The target is a GreA/GreB family elongation factor from Paenibacillus, a member of a family of proteins that associate with bacterial RNA polymerase.

Target sequence: MNHSATSTQIRQHVQRQLIALEEEKQAFLDAVFPAFGDKRTQAEQIVTRYSSCIRELLNLPDDQLCKVILIGSQVRITYLEDHDMDSFTIVYPQHAEPNENRISFLSPMGRQLLTATIGSILTIDTPAGTIDIRIDKVTFTAEDIEGGCQHER

The site spans several target loops, including Thr126 to Gly129 and the stretches around Pro98 and Ser107, together with neighboring strands and helices. The starting design, a 93-residue minibinder, faced it with its third and fourth helices and the loop between them.

Starting binder: GFEEEMEKLREQFEKYRKKQPSKLLGVLAELRKTFEAGTPEQRVETFELYKKTFGVAVKKGFVDERIESEYEEVAKKAEEALKEAKKKKKKKR

The predicted pose of the binder on its target:
């Protein structure tokens, strides 16, 4: 019995997340990457690109917005090479728990899943080569999106 | 020796890759250690398993930014090792 998020809840999530990312970007970067360097620069680019993208996503109808992978999405994928399947929940780095399939949006897999849509075929770039996947399912739960950017928990 | 260590690490990779992927981070650490100690030819061989092990760890979500950076350092050294191994073959000819 999953508590699936309504389309209104998903749009509210995107709106809150955009505000949080714009207001808290520097504090987030300072906490996760206190030293300047390539990793911090990459993270800043990821956050900036994602913020710009979700700002544009607010122009979509609700039935299209719900198909997009966001921070907080649970995603099911198929690896095209061997037809194996995995599921991930995309989270902030401080909430990453790989043994529970919770991966940071800054990880190689997580950062490249952001803003993809159901049905997409993606080539994931890693230093060791590429991974071809298909996005099979994107879901949200009310609990995951209601508390995603807030620190009340 | 080297061949015995590599056989052990190949067995560990196969054992862990599907059911215990979190243990692949330990295999990566041991492969990096074996790589650093190796001759250029040994480094080329070790890197093949290192790359494969890293790829599975990425797929399963166990690679963070630090481990990604470590891979890039090892890959650079492996490229250098390949060049050195080719130089030695040309000298022997």
């Amino acid at each position: 019995m999953n508590h699936s998020a309504t389309s209104t809840q998903i749009r509210q999530h995107v709106q809150r997340q955009l505000i949080a990312l714009e207001e808290e970007k520097q504090a987030f970067l300072d906490a996760v990457f206190p030293a300047f360097g390539d990793k911090r620069t990459q993270a800043e680019q990821i956050v900036t690109r994602y913020s710009s993208c979700i700002r544009e996503l607010l122009n979509l109808p609700d039935d299209q917005l719900c198909k997009v992978i966001l921070i907080g999405s649970q995603v099911r994928i198929t690896y095209l090479e061997d037809h194996d399947m995995d599921s991930f929940t995309i989270v902030y780095p401080q909430h990453a728990e790989p043994n529970e399939n919770r991966i940071s949006f800054l990880s190689p897999m997580g950062r490249q899943l952001l803003t993809a849509t159901i049905g997409s075929i993606l080539t994931i770039d890693t230093p060791a080569g590429t991974i071809d996947i298909r996005i099979d399912k994107v879901t949200f739960t009310a609990e995951d999106i209601e508390g995603g950017c807030q620190h009340e928990r | 020796g080297f061949e015995e260590e590599m056989e052990k690490l190949r067995e560990q990779f196969e054992k862990y890759r599907k059911k215990q992927p979190s243990k692949l981070l330990g295999v990566l650490a041991e492969l990096r250690k074996t790589f650093e100690a190796g001759t250029p030819e040994q480094r080329v061989e070790t890197f093949e398993l290192y790359k494969k092990t890293f790829g599975v760890a990425v797929k399963k979500g166990f690679v963070d930014e630090r481990i990604e950076s470590e891979y890039e350092e090892v890959a650079k050294k492996a490229e250098e090792a390949l060049k050195e191994a080719k130089k030695k073959k040309k000298k022997k000819r």

All structures and outcomes here are model-based predictions, untested by experiment. Each design was made from, and compared with, the best so far, called the incumbent. Swaps always refer to the binder.

The first design made two loop swaps, F62L and E65A. Phe62 had rested on the target's Pro98 and Asn99, and Glu65 on its Phe33 and Leu106. The modelled interaction was essentially unchanged, and the incumbent stayed. Leu62 kept only Pro98, while Ala65 lay against the target's Lys39. Elsewhere, the binder's Ser22 gained a backbone hydrogen bond to Asn99 and its Lys59 lost a salt bridge, so gains may have offset losses.

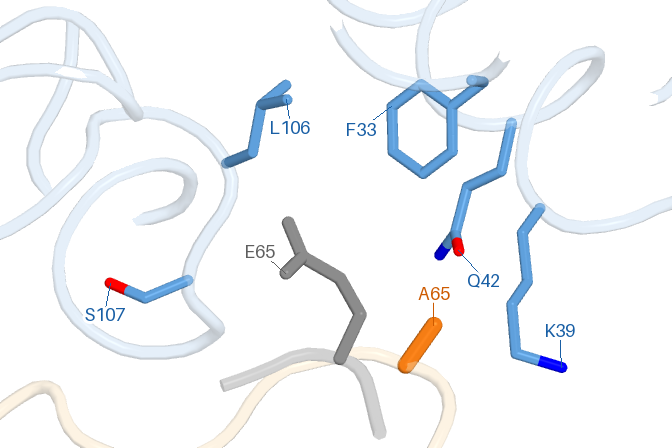
E65A beside Phe33, Lys39 and Leu106, with the old side chain gray, the new one orange and target residues blue. In every panel, a dashed line is a polar contact in that particular model; only those that persist from model to model count as bonds in the text.

Next came G55K in helix 3 and F62Y in the loop. Gly55 had made no steady contact, while Phe62 lay on the target's Pro98 and Asn99. This design was expected to be a stronger binder and became the incumbent. Lys55 packed on the target's Ile131 and hydrogen-bonded to the backbone of Thr130, showing how lysine can offer both a greasy stem and a polar tip. Tyr62 kept the ring's contacts and added a hydrogen bond to Asn99. Either swap could have helped.

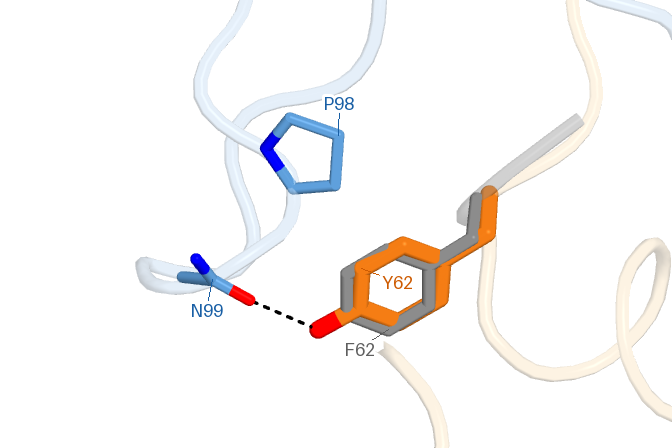
F62Y with target residues Pro98 and Asn99.

The third design combined K60E in helix 3 with E68W and Y71T in helix 4. Lys60 and Glu68 had formed salt bridges with the target's Asp86 and Arg111, respectively, and Tyr71 had covered its Pro127 and Ala128. The modelled interaction became much weaker, with no reliable pose. Removing two charge pairs and an aromatic surface together was probably too much.

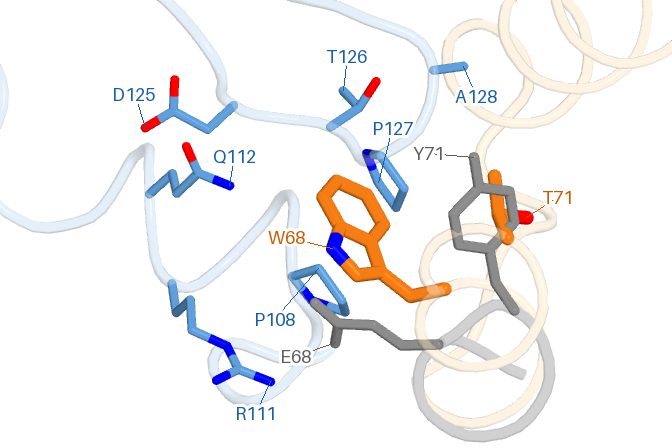
E68W and Y71T near target residues Arg111, Pro127 and Ala128.

K55E, E68K and E72F followed. Lys55 had engaged the target's Thr130 and Ile131, Glu68 its Arg111, and Glu72, in helix 4, its Pro127. The result was expected to be a far weaker binder and could not be placed with confidence. A lysine facing Arg111 would turn attraction into repulsion, though the other swaps may also have hurt.

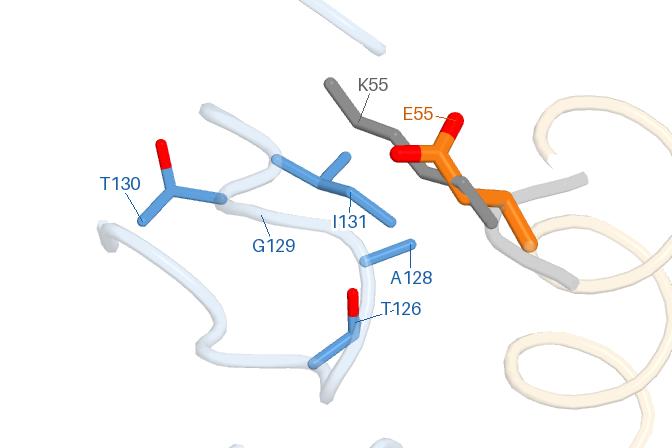
K55E with target residues Thr130 and Ile131.

Another design carried K59N, V63I and S69R. Lys59, in helix 3, had made a backbone hydrogen bond to the target's Tyr79, packed on Tyr79 and Ile131, and paired with Asp82. Val63 in the loop had touched the target's Pro108, and Ser69 in helix 4 had grazed its Lys39. The modelled interaction weakened sharply, leaving the pose uncertain. Asparagine lacks lysine's reach and charge, and Arg69 may have been repelled by Lys39.

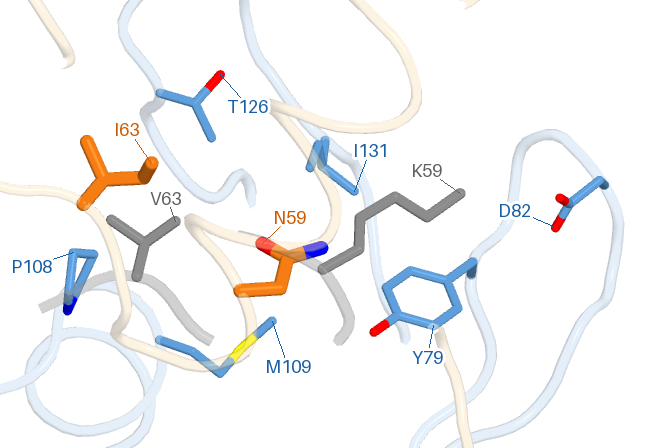
K59N and V63I near target residues Tyr79, Asp82 and Pro108.

The swaps K51A, F54Y and E72D all bordered one target loop. In helix 3, Lys51 had packed on Ala128 and Phe54 on Pro127 and Ala128, while Glu72 had met Pro127 from helix 4. The modelled interaction got stronger, and this design became the incumbent. Tyr54 stayed on Pro127, but Ala51 and Asp72 only brushed the loop. The gains lay elsewhere: the binder's Lys55 reached Ala128, and its Glu65 traded contact with the target's Lys39 for hydrogen bonds to Ser104 and the Ser107 backbone. Trimming the edge may have let the binder settle better, although no single swap could be credited.

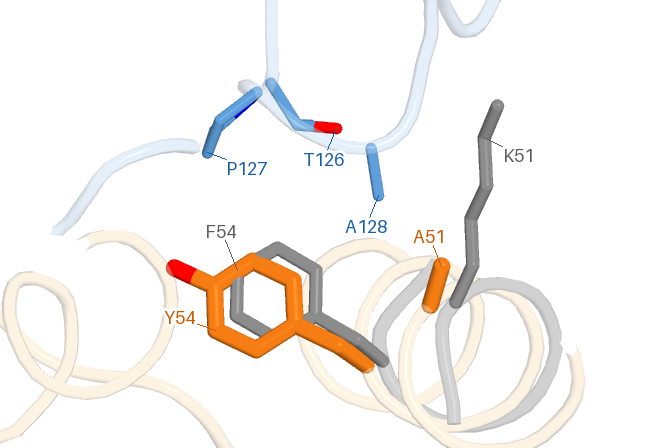
F54Y and K51A against target residues Thr126, Pro127 and Ala128.

Then came Y62F, V63A and S69D. Tyr62 had packed on the target's Pro98 and Asn99, hydrogen-bonding to the latter; Val63 had lightly touched its Ser107 and Pro108, and Ser69 its Lys39. This design was expected to bind about as well as the incumbent, which was kept. Phe62 preserved the packing, Ala63 still skimmed the surface, Asp69 formed a salt bridge with Lys39, and the binder's Val58 reached Pro108. The hydrogen bonds from position 62 to Asn99, Glu65 to Ser107 and Arg66 to Lys39 disappeared. The tyrosine hydroxyl thus seemed dispensable, at least with these compensations.

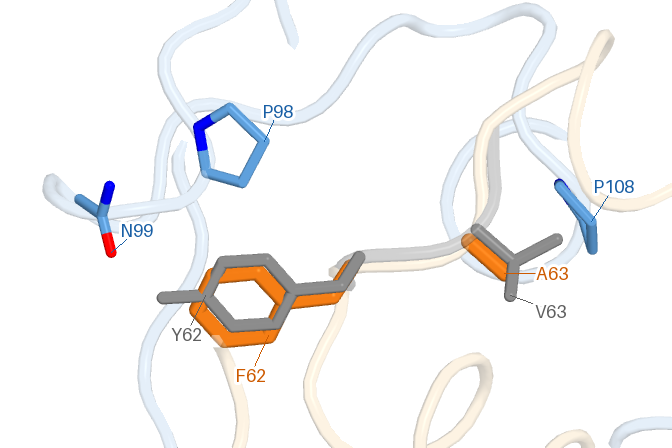
Y62F and V63A with target residues Pro98, Asn99 and Pro108.

K59F was paired with E68A. Lys59 had held the target's Tyr79 and Asp82, while Glu68 had packed on its Pro108 and paired with Arg111. A much weaker binder was predicted, with no dependable pose. Neither replacement could form a salt bridge, which suggested that at least one of these charges mattered.

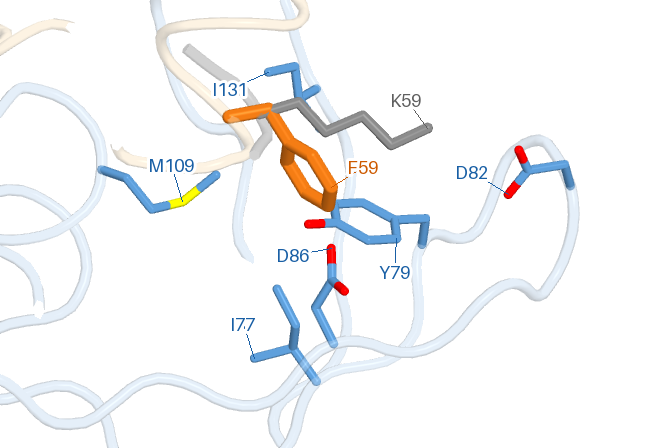
K59F near target residues Tyr79, Asp82 and Asp86, with the designs superimposed.

The next design introduced E65R and E68M. Glu65 had packed on the target's Phe33 and Leu106 and hydrogen-bonded to Ser104 and Ser107; Glu68 had contacted its Pro108 and Arg111. The modelled interaction was far weaker, and no trustworthy placement emerged. Methionine has roughly glutamate's length but cannot pair with Arg111, and arginine probably could not take over Glu65's hydrogen bonds.

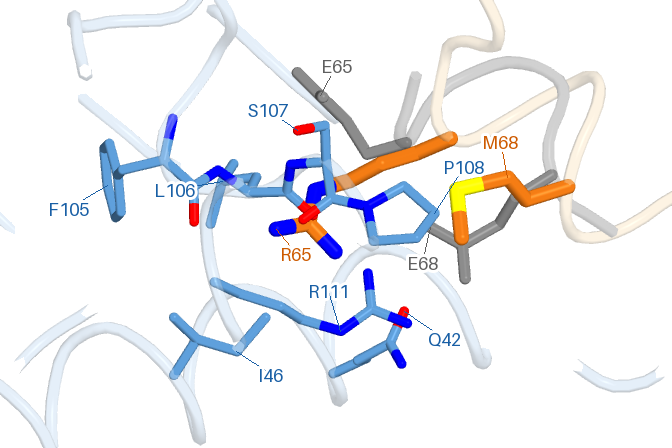
E65R and E68M near target residues Leu106, Ser107, Pro108 and Arg111, with the designs superimposed.

K60R, R66H and D72R were tried together. Lys60 had paired with the target's Asp86, Arg66 in the loop had made a backbone hydrogen bond to its Lys39, and Asp72 had grazed its Pro127. The design was expected to be a weaker binder. In a changed pose, Arg60 packed on the target's Tyr79 and paired with Asp82 and Asp84, while His66 and Arg72 found no steady partners. Keeping a positive charge at position 60 was apparently not enough to preserve the arrangement.

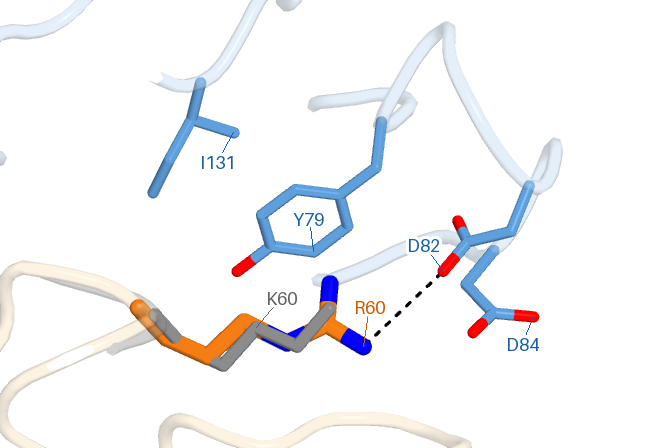
K60R with target residues Tyr79, Asp82 and Asp84, with the designs superimposed.

In another design, V58I in helix 3 accompanied S69H. Val58 had sat on the target's Thr126, and Ser69 had just reached its Lys39. The modelled interaction got much weaker. Ile58 touched both Thr126 and Pro108, and His69 still grazed Lys39, but the binder's Lys59 lost its backbone hydrogen bond to Tyr79 and its salt bridge with Asp82. The extra bulk at position 58 may have pushed its neighbor out of place.

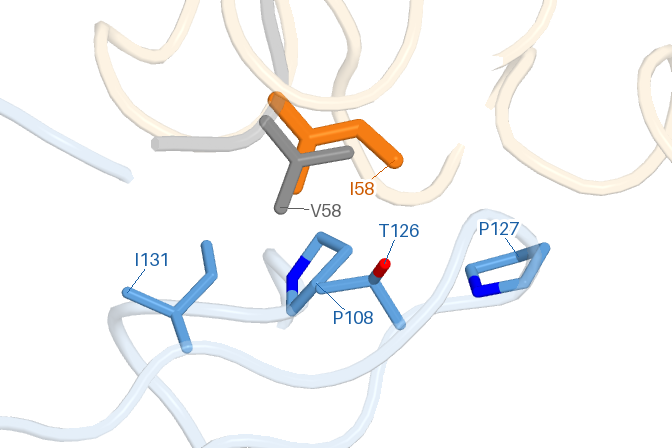
V58I among target residues Pro108, Thr126 and Ile131.

V58I was also combined with V63F and Y71R. Val58 had contacted the target's Thr126, Val63 had skimmed its Ser107 and Pro108, and Tyr71 had lain over its Pro127 and Ala128. This was expected to be a far weaker binder, and its position was unresolved. Enlarging both valines may have crowded the interface, while arginine brought charge to a nonpolar patch.

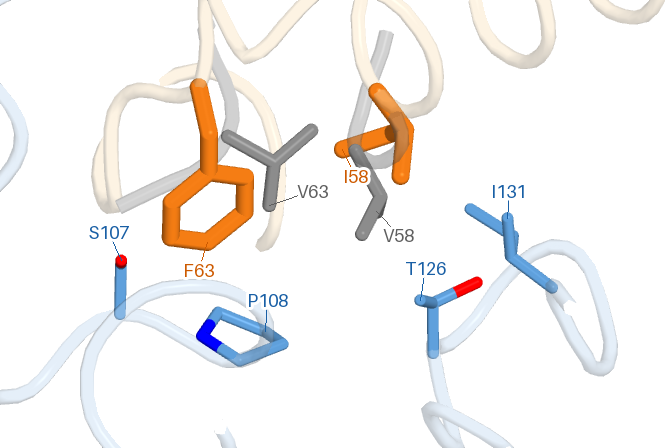
V58I and V63F near target residues Ser107, Pro108 and Thr126.

G61D and Y71F came next. Gly61, in the loop, had lightly touched the target's Phe88, Pro98 and Ile103, and Tyr71 had packed on its Pro127 and Ala128. The modelled interaction dropped steeply, without a credible pose. Aspartate would put a charge against hydrophobic residues and might strain a turn suited to glycine, though the loss of tyrosine's hydroxyl could not be excluded as a cause.

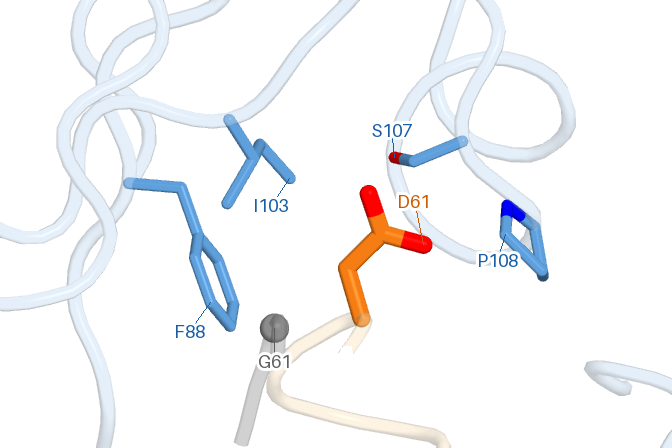
G61D near target residues Phe88 and Ile103.

A further design made K59Y, R66P and Y71W. Lys59 had engaged the target's Tyr79 and Asp82, Arg66 its Lys39, and Tyr71 its Pro127 and Ala128. The prediction was a much weaker binder. The pose changed, leaving Tyr59 on Ala128 and both Pro66 and Trp71 without steady contacts. Large rings apparently could not stand in for the original fit, and proline may have distorted the loop.

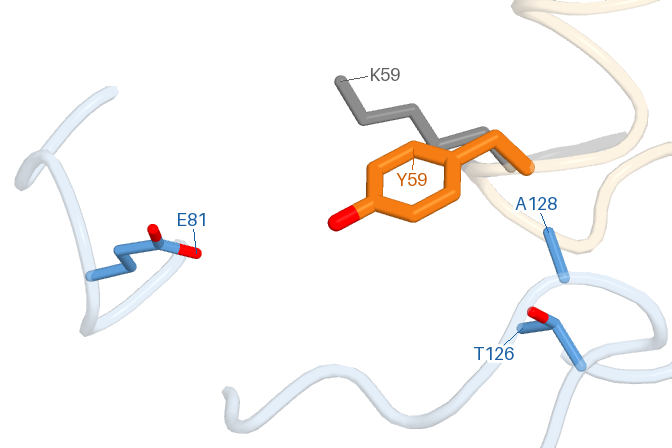
K59Y with target residues Glu81, Thr126 and Ala128, with the designs superimposed.

Y54L, V63F and R66Y formed another set. Tyr54 had rested on the target's Pro127, Val63 had brushed its Ser107 and Pro108, and Arg66 had hydrogen-bonded to its Lys39. The modelled interaction weakened greatly. Leu54 kept Pro127, Phe63 packed on Pro108 and Pro127, and the binder's Val58 reached Pro108. However, Tyr66 had no steady partner, and the binder's Glu65 lost Ser104, Leu106 and Ser107. The added packing seemed to come at the expense of the loop's polar contacts.

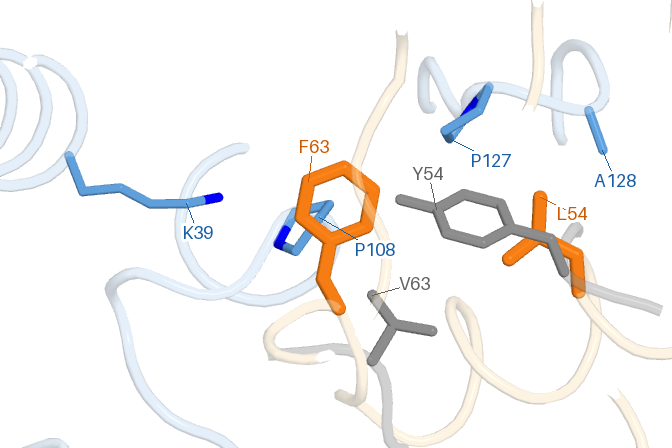
V63F and Y54L with target residues Pro108, Pro127 and Ala128.

S22N in helix 2 was joined by K55N and K60Y. Ser22 had grazed the target's Asn99, Lys55 had contacted its Ala128, Thr130 and Ile131, and Lys60 had paired with its Asp86. This design was expected to be a much weaker binder. Neither asparagine made steady contact, Tyr60 packed on the target's Tyr79, and the binder's Glu65 again lost Ser104, Leu106 and Ser107. The lysines' reach and charge were probably missed.

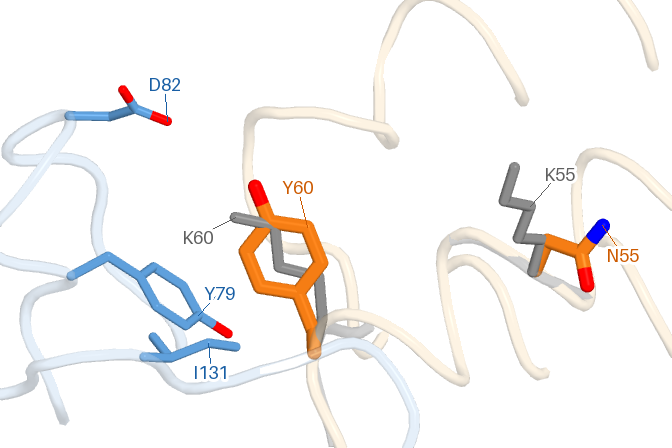
K55N and K60Y near target residues Tyr79, Asp82 and Ile131, with the designs superimposed.

The best design overall was the sixth, carrying G55K, F62Y, K51A, F54Y and E72D. It was expected to be a far stronger binder than the start, and its interface was predicted with confidence.

Final binder: GFEEEMEKLREQFEKYRKKQPSKLLGVLAELRKTFEAGTPEQRVETFELYAKTYKVAVKKGYVDERIESEYDEVAKKAEEALKEAKKKKKKKR

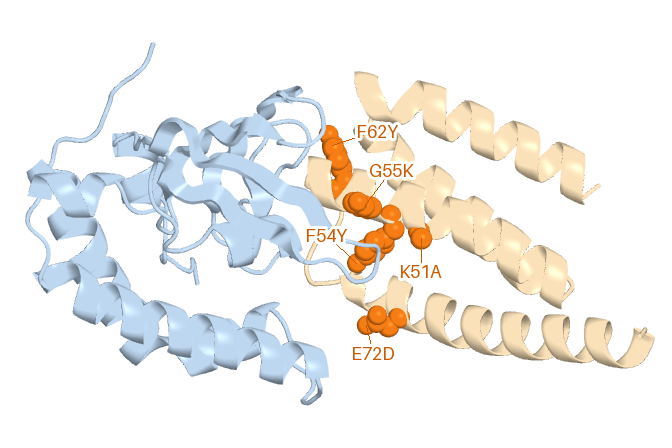
The final complex, with the target pale blue, the binder pale orange and side chains that differ from the start as orange spheres.

Because swaps always came in groups, the lessons for single positions remained inferences. The predictions favored long, positive side chains on helix 3: Lys55 at the target's Thr130 and Ile131, Lys59 at its Tyr79 and Asp82, and Lys60 at its Asp86. They also favored an acid opposite the target's Arg111, since every design lacking Glu68 fared much worse, and Glu65 as a hydrogen-bond partner for Ser104 and Ser107. Binder tyrosines at 54 and 71 suited the target's Pro127, and a ring at 62 suited its Pro98 and Asn99. Arg66 was best retained, while shorter side chains fitted at 51 and 72. The predictions argued against added bulk at binder positions 58 and 63, charge at Gly61, and extra packing bought by giving up salt bridges or hydrogen bonds.